Side-chain replacements in a minibinder against a Leuconostoc DUF3883 protein

A helix-borne tyrosine, offering both an aromatic face and a hydroxyl, marked the binding site on the target, a DUF3883 domain-containing protein from Leuconostoc. All structures and binding outcomes described here came from computation, not experiment.

Target sequence, possibly a single domain: MVQTGRQVDYPALQKQNAIIGFLGEQIVLNYEKNRLKDYPDLAKKVEHVSQTRGDGLGYDILSFDAYGNPIYIEIKTTTQGKVAPFYISDNELTFASQHSNNYFLYRIYNFNDLVDTNDIEFFKLTGHEMKNIELKPISYLATVNDLNKEK

Starting 64-residue binder: MSEREAFRLAQKQALEEIVEESRKELEANPDLKEEVKIVYLVMSSIWGGYPEMQEGLERGKALI

Predicted structure:
Amino acid sequence: MVQTGRQVDYPALQKQNAIIGFLGEQIVLNYEKNRLKDYPDLAKKVEHVSQTRGDGLGYDILSFDAYGNPIYIEIKTTTQGKVAPFYISDNELTFASQHSNNYFLYRIYNFNDLVDTNDIEFFKLTGHEMKNIELKPISYLATVNDLNKEK
Amino acid sequence: MSEREAFRLAQKQALEEIVEESRKELEANPDLKEEVKIVYLVMSSIWGGYPEMQEGLERGKALI
Repeated sequence: MVQTGRQVDYPALQKQNAIIGFLGEQIVLNYEKNRLKDYPDLAKKVEHVSQTRGDGLGYDILSFDAYGNPIYIEIKTTTQGKVAPFYISDNELTFASQHSNNYFLYRIYNFNDLVDTNDIEFFKLTGHEMKNIELKPISYLATVNDLNKEK
Repeated sequence: MSEREAFRLAQKQALEEIVEESRKELEANPDLKEEVKIVYLVMSSIWGGYPEMQEGLERGKALI
């Protein structure tokens, strides 16, 4: 274990990440409703599903294209720059692959550098582009089913 | 409207809505968890252009 010259407060970091994540989701929710302003029946169906249905679905926002087809949106927000890595769960990856043609990941960055409010930037990854991102495993779920020695 | 201008509009709308919703929630529920207050205060500092979270926290409190 490597000690740093500065103590890291992991619960405070987790709170900050949750706050900026929520903020990013609210931004995209409004962005999608505004994009659909000429289709008010669709705009009112835009849903912040991570709030209304829970965050286990593999995406955060249900939106629509102009033809009424569903679009599934995941948001990853960071205070760091454009190339900062982000974490993505197996459930989120699976969902993106199953909906490649109508899935987007919004990457919002420079969120900490935007005390001046104009520095927040973003890009979008399509479900197809998600197939090409570099993944590095960081944890595993382990079970011990074969180690049960009861006779 | 460009994609960037649309994003800036959505950013402003989201921050205004969260500040207003947080203010209403705090008035109705004075025992709210500190996390909700922190969301409101961080949002206020980002909207207000303050560089550090601690300073934004103090100025965000003045907005509620």

The binder's first helix lay across that tyrosine, Tyr31, and the neighbouring target residues Ile27 and Asn30, also reaching the strand at Ile120 to Phe122. Its second helix met target Ile19 and Leu23, and the following loop approached target Val115. Each round modified the working design, the best so far, and was compared with it.

1. I46N with Y50F was predicted to be neutral, leaving the working design unchanged. Binder Ile46, in the second helix, and Tyr50, in the loop, had only grazed the target near Val115. Neither replacement made a stable contact and the pose shifted, but these positions had apparently contributed little.

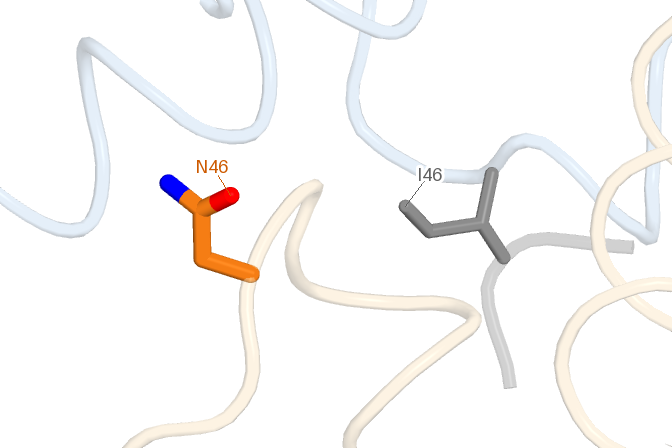
I46N, with the old side chain gray and the new one orange; target residues, blue elsewhere, are too distant to appear. Here and below, any dashes link polar atoms that lie close in one sampled model; the text follows the consensus of the predictions, so the two can differ.

2. The pair E17Q and I38F was predicted to be beneficial and was carried forward. In the first helix, Gln17 kept the glutamate's hydrogen bond to target Asn30 without its charge. In the second, Phe38 packed against target Lys15, whereas isoleucine had met Ile19. An aromatic ring can cover a lysine's aliphatic stem, although neither replacement was tested alone.

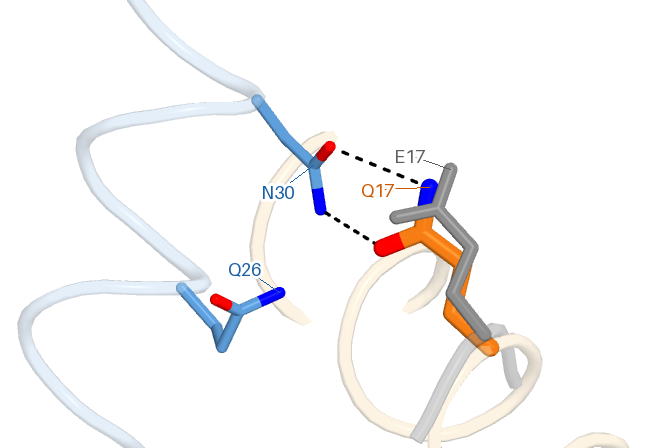
E17Q beside target Gln26 and Asn30.

3. Together, R4K, S45G and G49K were predicted to be strongly beneficial and entered the working design. The pose shifted, and the salt bridge from binder position 4 moved from target Glu121 to Asp119. Positions 45 and 49, previously without stable contacts, engaged a target loop. Gly45 formed a backbone-to-backbone hydrogen bond with Asp113, while Lys49 packed against and hydrogen-bonded to that residue and also bonded to the backbones of Val115, Asp116 and Asn118. Glycine plausibly allowed a close approach and lysine suited the acidic loop, but their shares could not be separated.

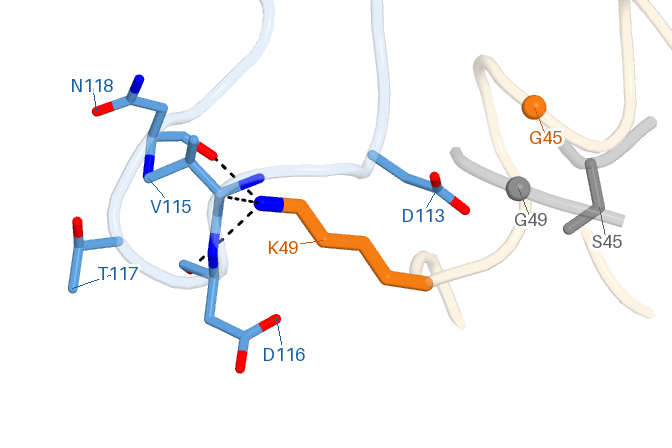
G49K and S45G at the target loop, including Asp113, Val115, Asp116 and Asn118.

4. K4V and A10R were predicted to be strongly deleterious and were dropped. Binder Val4 lost the salt bridge to target Asp119. Ala10 had nestled against target Ile27, Asn30 and Tyr31, whereas Arg10 lay against Gln51 and Thr52 in a different pose, suggesting that arginine did not fit the original space.

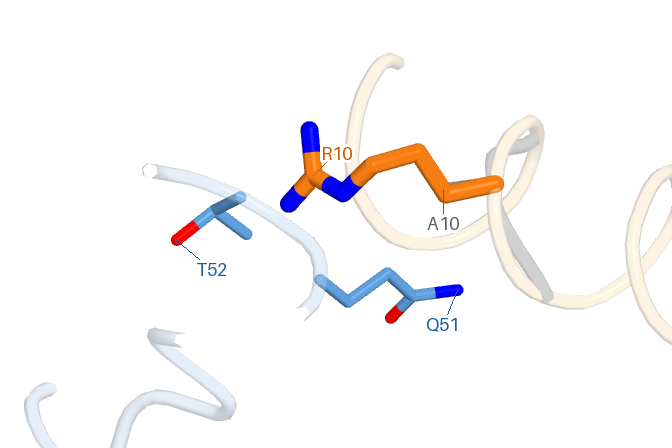
A10R with target Gln51 and Thr52.

5. Combining F7H with A10I was predicted to be strongly deleterious, and the binder could not be placed reliably. Its Phe7 had filled a largely hydrophobic patch including target Ile27, Tyr31, Ile108, Ile120 and Phe122. Smaller, more polar histidine may have filled it poorly, or branched isoleucine may have crowded position 10.

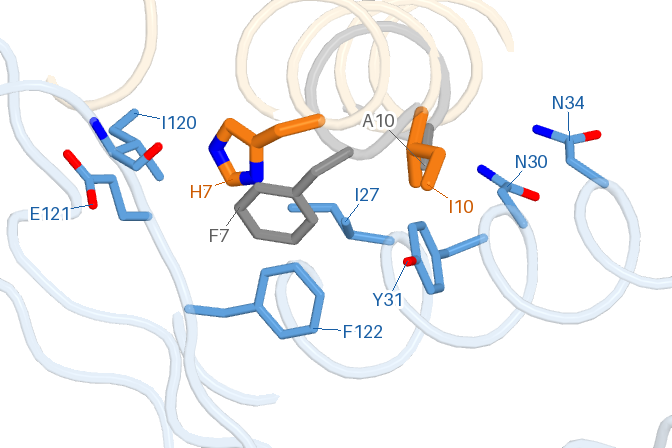
F7H and A10I overlaid on the earlier pose, near target Ile27, Asn30, Tyr31 and Phe122.

6. The set Q11M, Q17E and G48K was predicted to be deleterious and was not kept. Binder Met11 packed on target Ile27 and Ile120 as glutamine had, while Glu17 retained the hydrogen bond to Asn30 but not that to Gln26. Both Lys48 and the unchanged Gly45 lost their backbone bonds to target Asp113, so a disturbed loop contact was one possible cause.

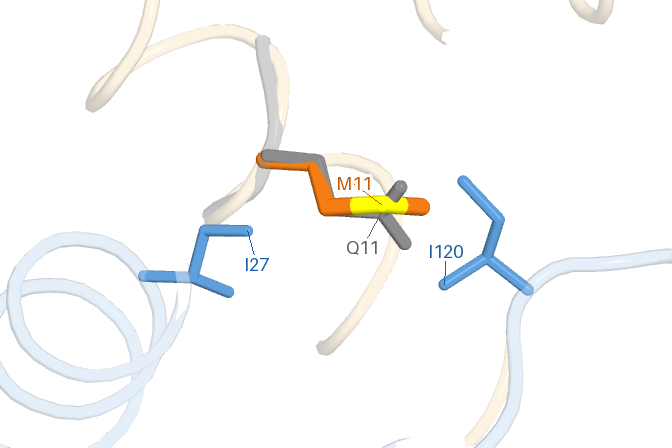
Q11M with target Ile27 and Ile120.

7. F38W plus W47K, both in the second helix, was predicted to be strongly deleterious and was discarded. Trp38 kept the phenylalanine's contacts with target Lys15, Gln16 and Ile19 but lost Ala12. Lys47 gave up the tryptophan's packing on target Phe111, and the pose shifted. Losing that aromatic pairing may have mattered, as may the extra bulk at position 38.

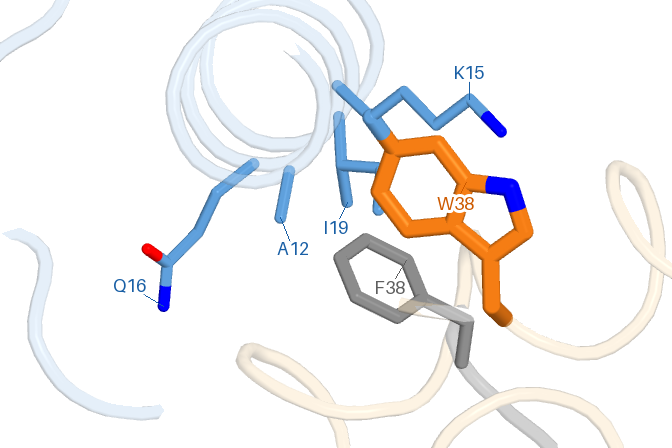
F38W near target Ala12, Lys15, Gln16 and Ile19.

8. Three first-helix replacements, E3D, R8N and L9F, were predicted to be neutral and were not retained. Asp3 preserved the hydrogen bond to target Tyr31 but no longer packed on Phe122. Asn8 made no stable contact where arginine had made only marginal ones, and Phe9 gained packing on target Asn34. These peripheral changes may have offset one another.

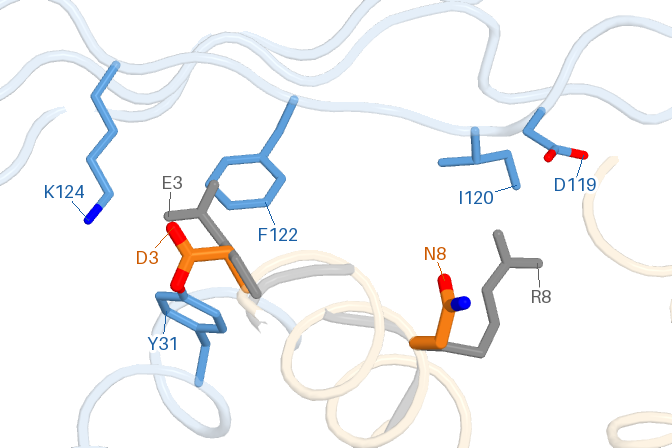
E3D and R8N near target Tyr31, Asp119 and Phe122.

9. F38Q, V42F and K49V together were predicted to be strongly deleterious, so the working design stood. Binder Gln38 lost the ring's packing along the target helix from Ala12 to Ile19, and Phe42 kept Ile19 but lost Gln16. Val49, short and nonpolar, made none of the lysine's loop contacts. The pose shifted, probably because two anchoring points had been removed at once.

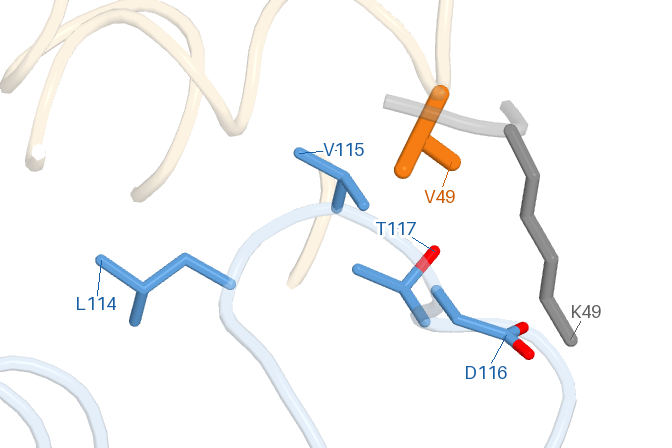
K49V beside target Leu114, Val115, Asp116 and Thr117.

10. F7W with K49R was predicted to be neutral and was not adopted. Binder Trp7 occupied the phenylalanine's patch, added target Val28 and hydrogen-bonded to the Ile120 backbone. Arg49 still packed on target Asp113 but lacked the lysine's hydrogen bonds. Either a long cationic side chain sufficed there or the tryptophan compensated.

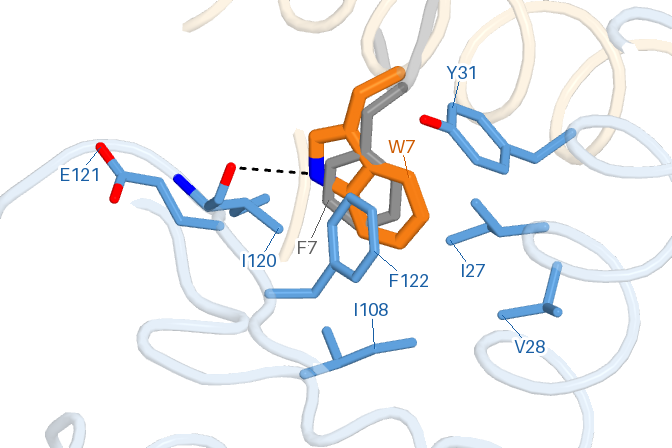
F7W among target Ile27, Val28, Tyr31, Ile120 and Phe122.

11. The replacements Q11Y and G45K were predicted to be strongly deleterious and were set aside. Binder Tyr11 extended the glutamine's packing to target Phe111 and Thr117, but Trp47 lost its own contact with Phe111. Lys45 only brushed target Asp113, without the glycine's backbone bond. Added bulk at either position may have pushed neighbouring contacts apart.

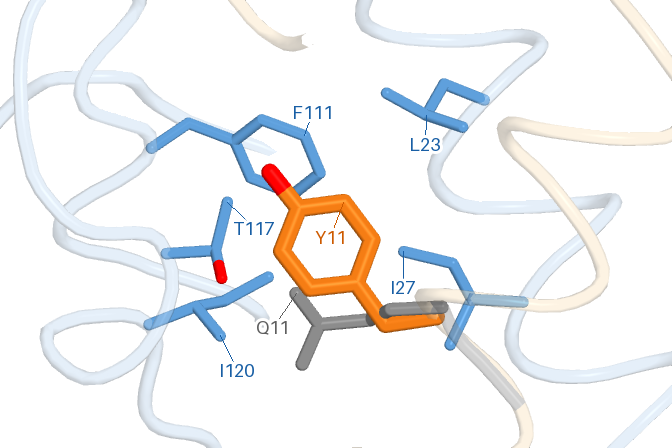
Q11Y with target Ile27, Phe111, Thr117 and Ile120.

12. Q11V, Q13L and K49I were also predicted to be strongly deleterious and were not kept. Binder Val11 retained the glutamine's packing partners and added target Thr117, but Leu13 lost the hydrogen bond to target Asn34. In a shifted pose, Ile49 left the acidic loop for target Gln16. As in round 9, a branched hydrophobic residue at position 49 appeared unable to hold that loop.

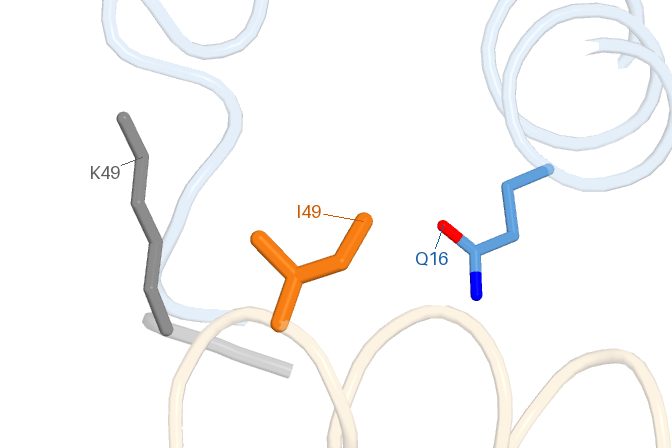
K49I beside target Gln16.

13. With E3L, I18L and Y50Q, the change was predicted to be strongly deleterious, and no dependable pose emerged. Binder Glu3 had hydrogen-bonded to target Tyr31, which a leucine side chain cannot do. Ile18 had packed on target Phe22 and Leu23, and Tyr50 by now packed on Ile120 and bonded to its backbone. Any of the three replacements could have been responsible.

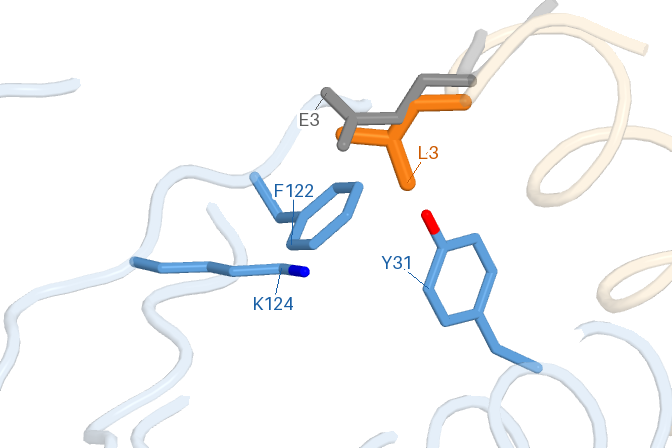
E3L overlaid on the earlier pose, near target Tyr31, Phe122 and Lys124.

14. The combination of F7W, A14T and F38Y was predicted to be neutral, and the working design remained. Binder Trp7 repeated its contacts from round 10. Thr14 kept the alanine's packing and added hydrogen bonds to target Asn30 and the Gln26 backbone, while Tyr38 bonded to the Ala12 backbone. Binder Ala10 and Gln13 each lost a contact with Asn30, which may have cancelled the gains.

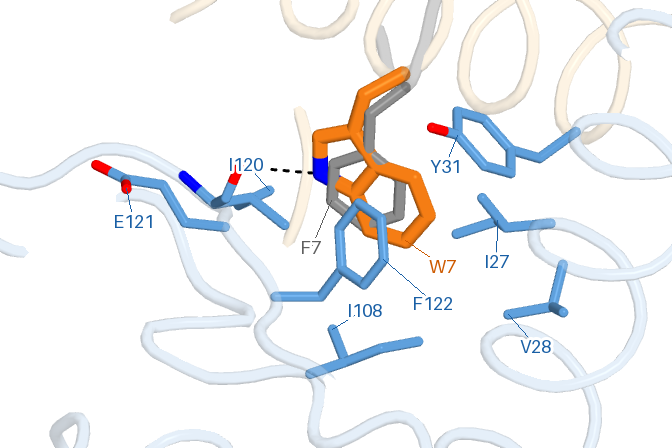
F7W with target Ile27, Val28, Tyr31, Ile120 and Phe122.

15. Q11L paired with V39W was predicted to be strongly deleterious and was discarded. Binder Leu11 still packed on target Ile27 and Ile120, and Trp39 on Ile19, so their own contacts did not explain the result. The pose shifted, however, breaking the Lys4 salt bridge to target Asp119 and the Gly45 bond to Asp113.

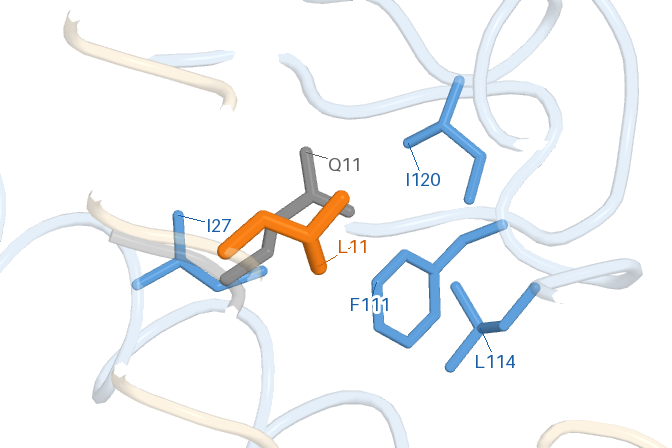
Q11L near target Ile27, Phe111, Leu114 and Ile120.

16. R8F with V39W was predicted to be neutral and was not carried forward. Phe8 made no stable contact at an already marginal binder position, while Trp39 extended the valine's packing from target Ile19 to Phe22 and Leu23. This tolerance of tryptophan pointed to Q11L as the likelier cause of the loss in round 15.

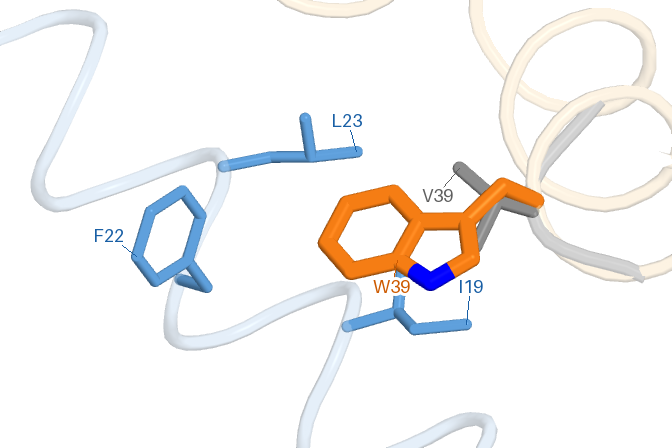
V39W against target Ile19, Phe22 and Leu23.

17. Q17E, E34D and S44K were predicted to be neutral, leaving the working design in place. Binder Glu17 kept both hydrogen bonds, to target Gln26 and Asn30. In the second helix, position 34 still lacked stable contact and position 44 still just grazed target Asp113. The tolerance of glutamate suggested that I38F had mattered more in round 2, and Q11M or G48K in round 6.

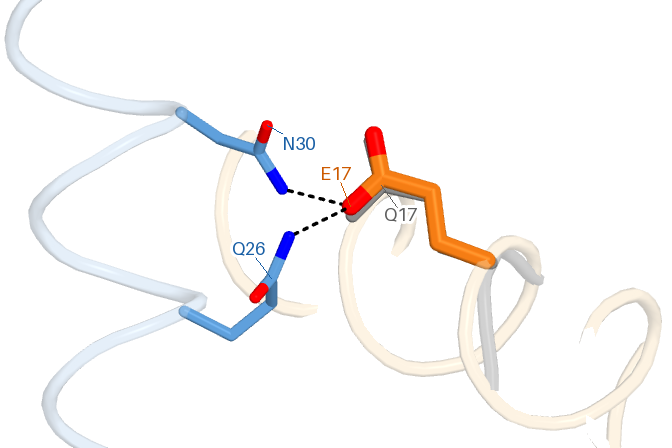
Q17E with target Gln26 and Asn30.

18. A10M and G45L were predicted to be strongly deleterious, with no reliable binding mode. Binder Ala10 had sat tightly against target Ile27, Asn30 and Tyr31, and Gly45 against the Asp113 backbone. Larger side chains probably obstructed one or both approaches, consistent with rounds 4, 5 and 11.

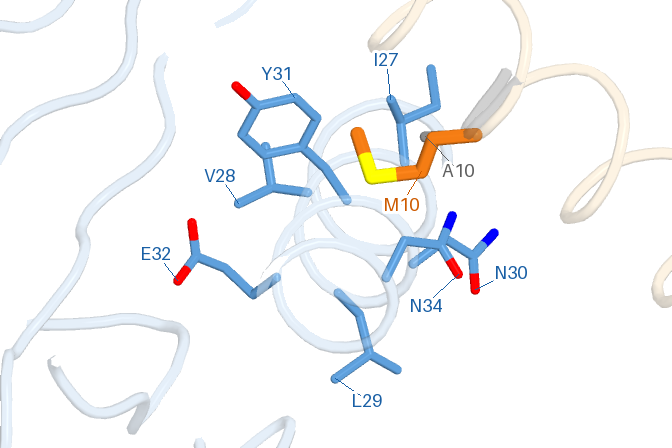
A10M overlaid on the earlier pose, near target Ile27, Asn30 and Tyr31.

The best design overall came from round 3 and carried R4K, E17Q, I38F, S45G and G49K. Its interface was modelled with confidence, and it was predicted to bind far better than the starting design.

Final sequence: MSEKEAFRLAQKQALEQIVEESRKELEANPDLKEEVKFVYLVMSGIWGKYPEMQEGLERGKALI

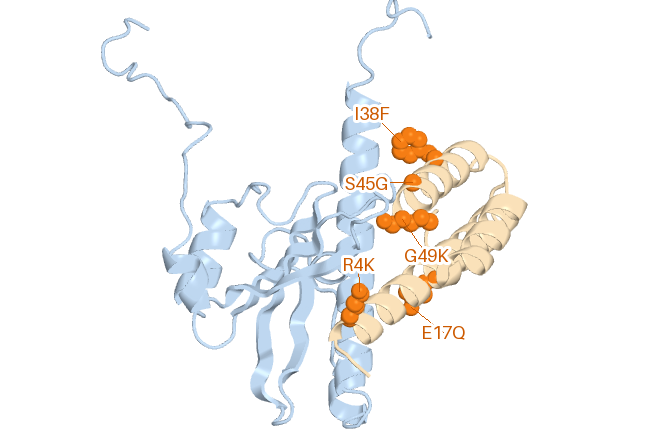
The final complex, with the target pale blue, the binder pale orange and the replaced side chains as orange spheres.

Although replacements were always tested in groups, the predictions favored a consistent pattern. On the first helix, they favored phenylalanine or tryptophan at position 7 for the target's Ile27, Tyr31 and Phe122 patch, with a small alanine at 10. Hydrogen-bonding side chains suited positions 3, 13 and 17, facing target Tyr31, Asn34 and Asn30 respectively, and lysine at 4 paired with Asp119. Glutamine was preferred at 11, since every variant with a more hydrophobic residue there fared worse, for reasons its contacts left unclear.

On the second helix and loop, the predictions favored phenylalanine or tyrosine at 38 against target Lys15 to Ile19, and tryptophan at 47 against Phe111. The target's acidic loop around Asp113 was best met by glycines at 45 and 48 and a long cationic residue at 49. They disfavored bulk at 10 or 45, branched hydrophobic residues at 49 and changes that pulled the binder off that loop.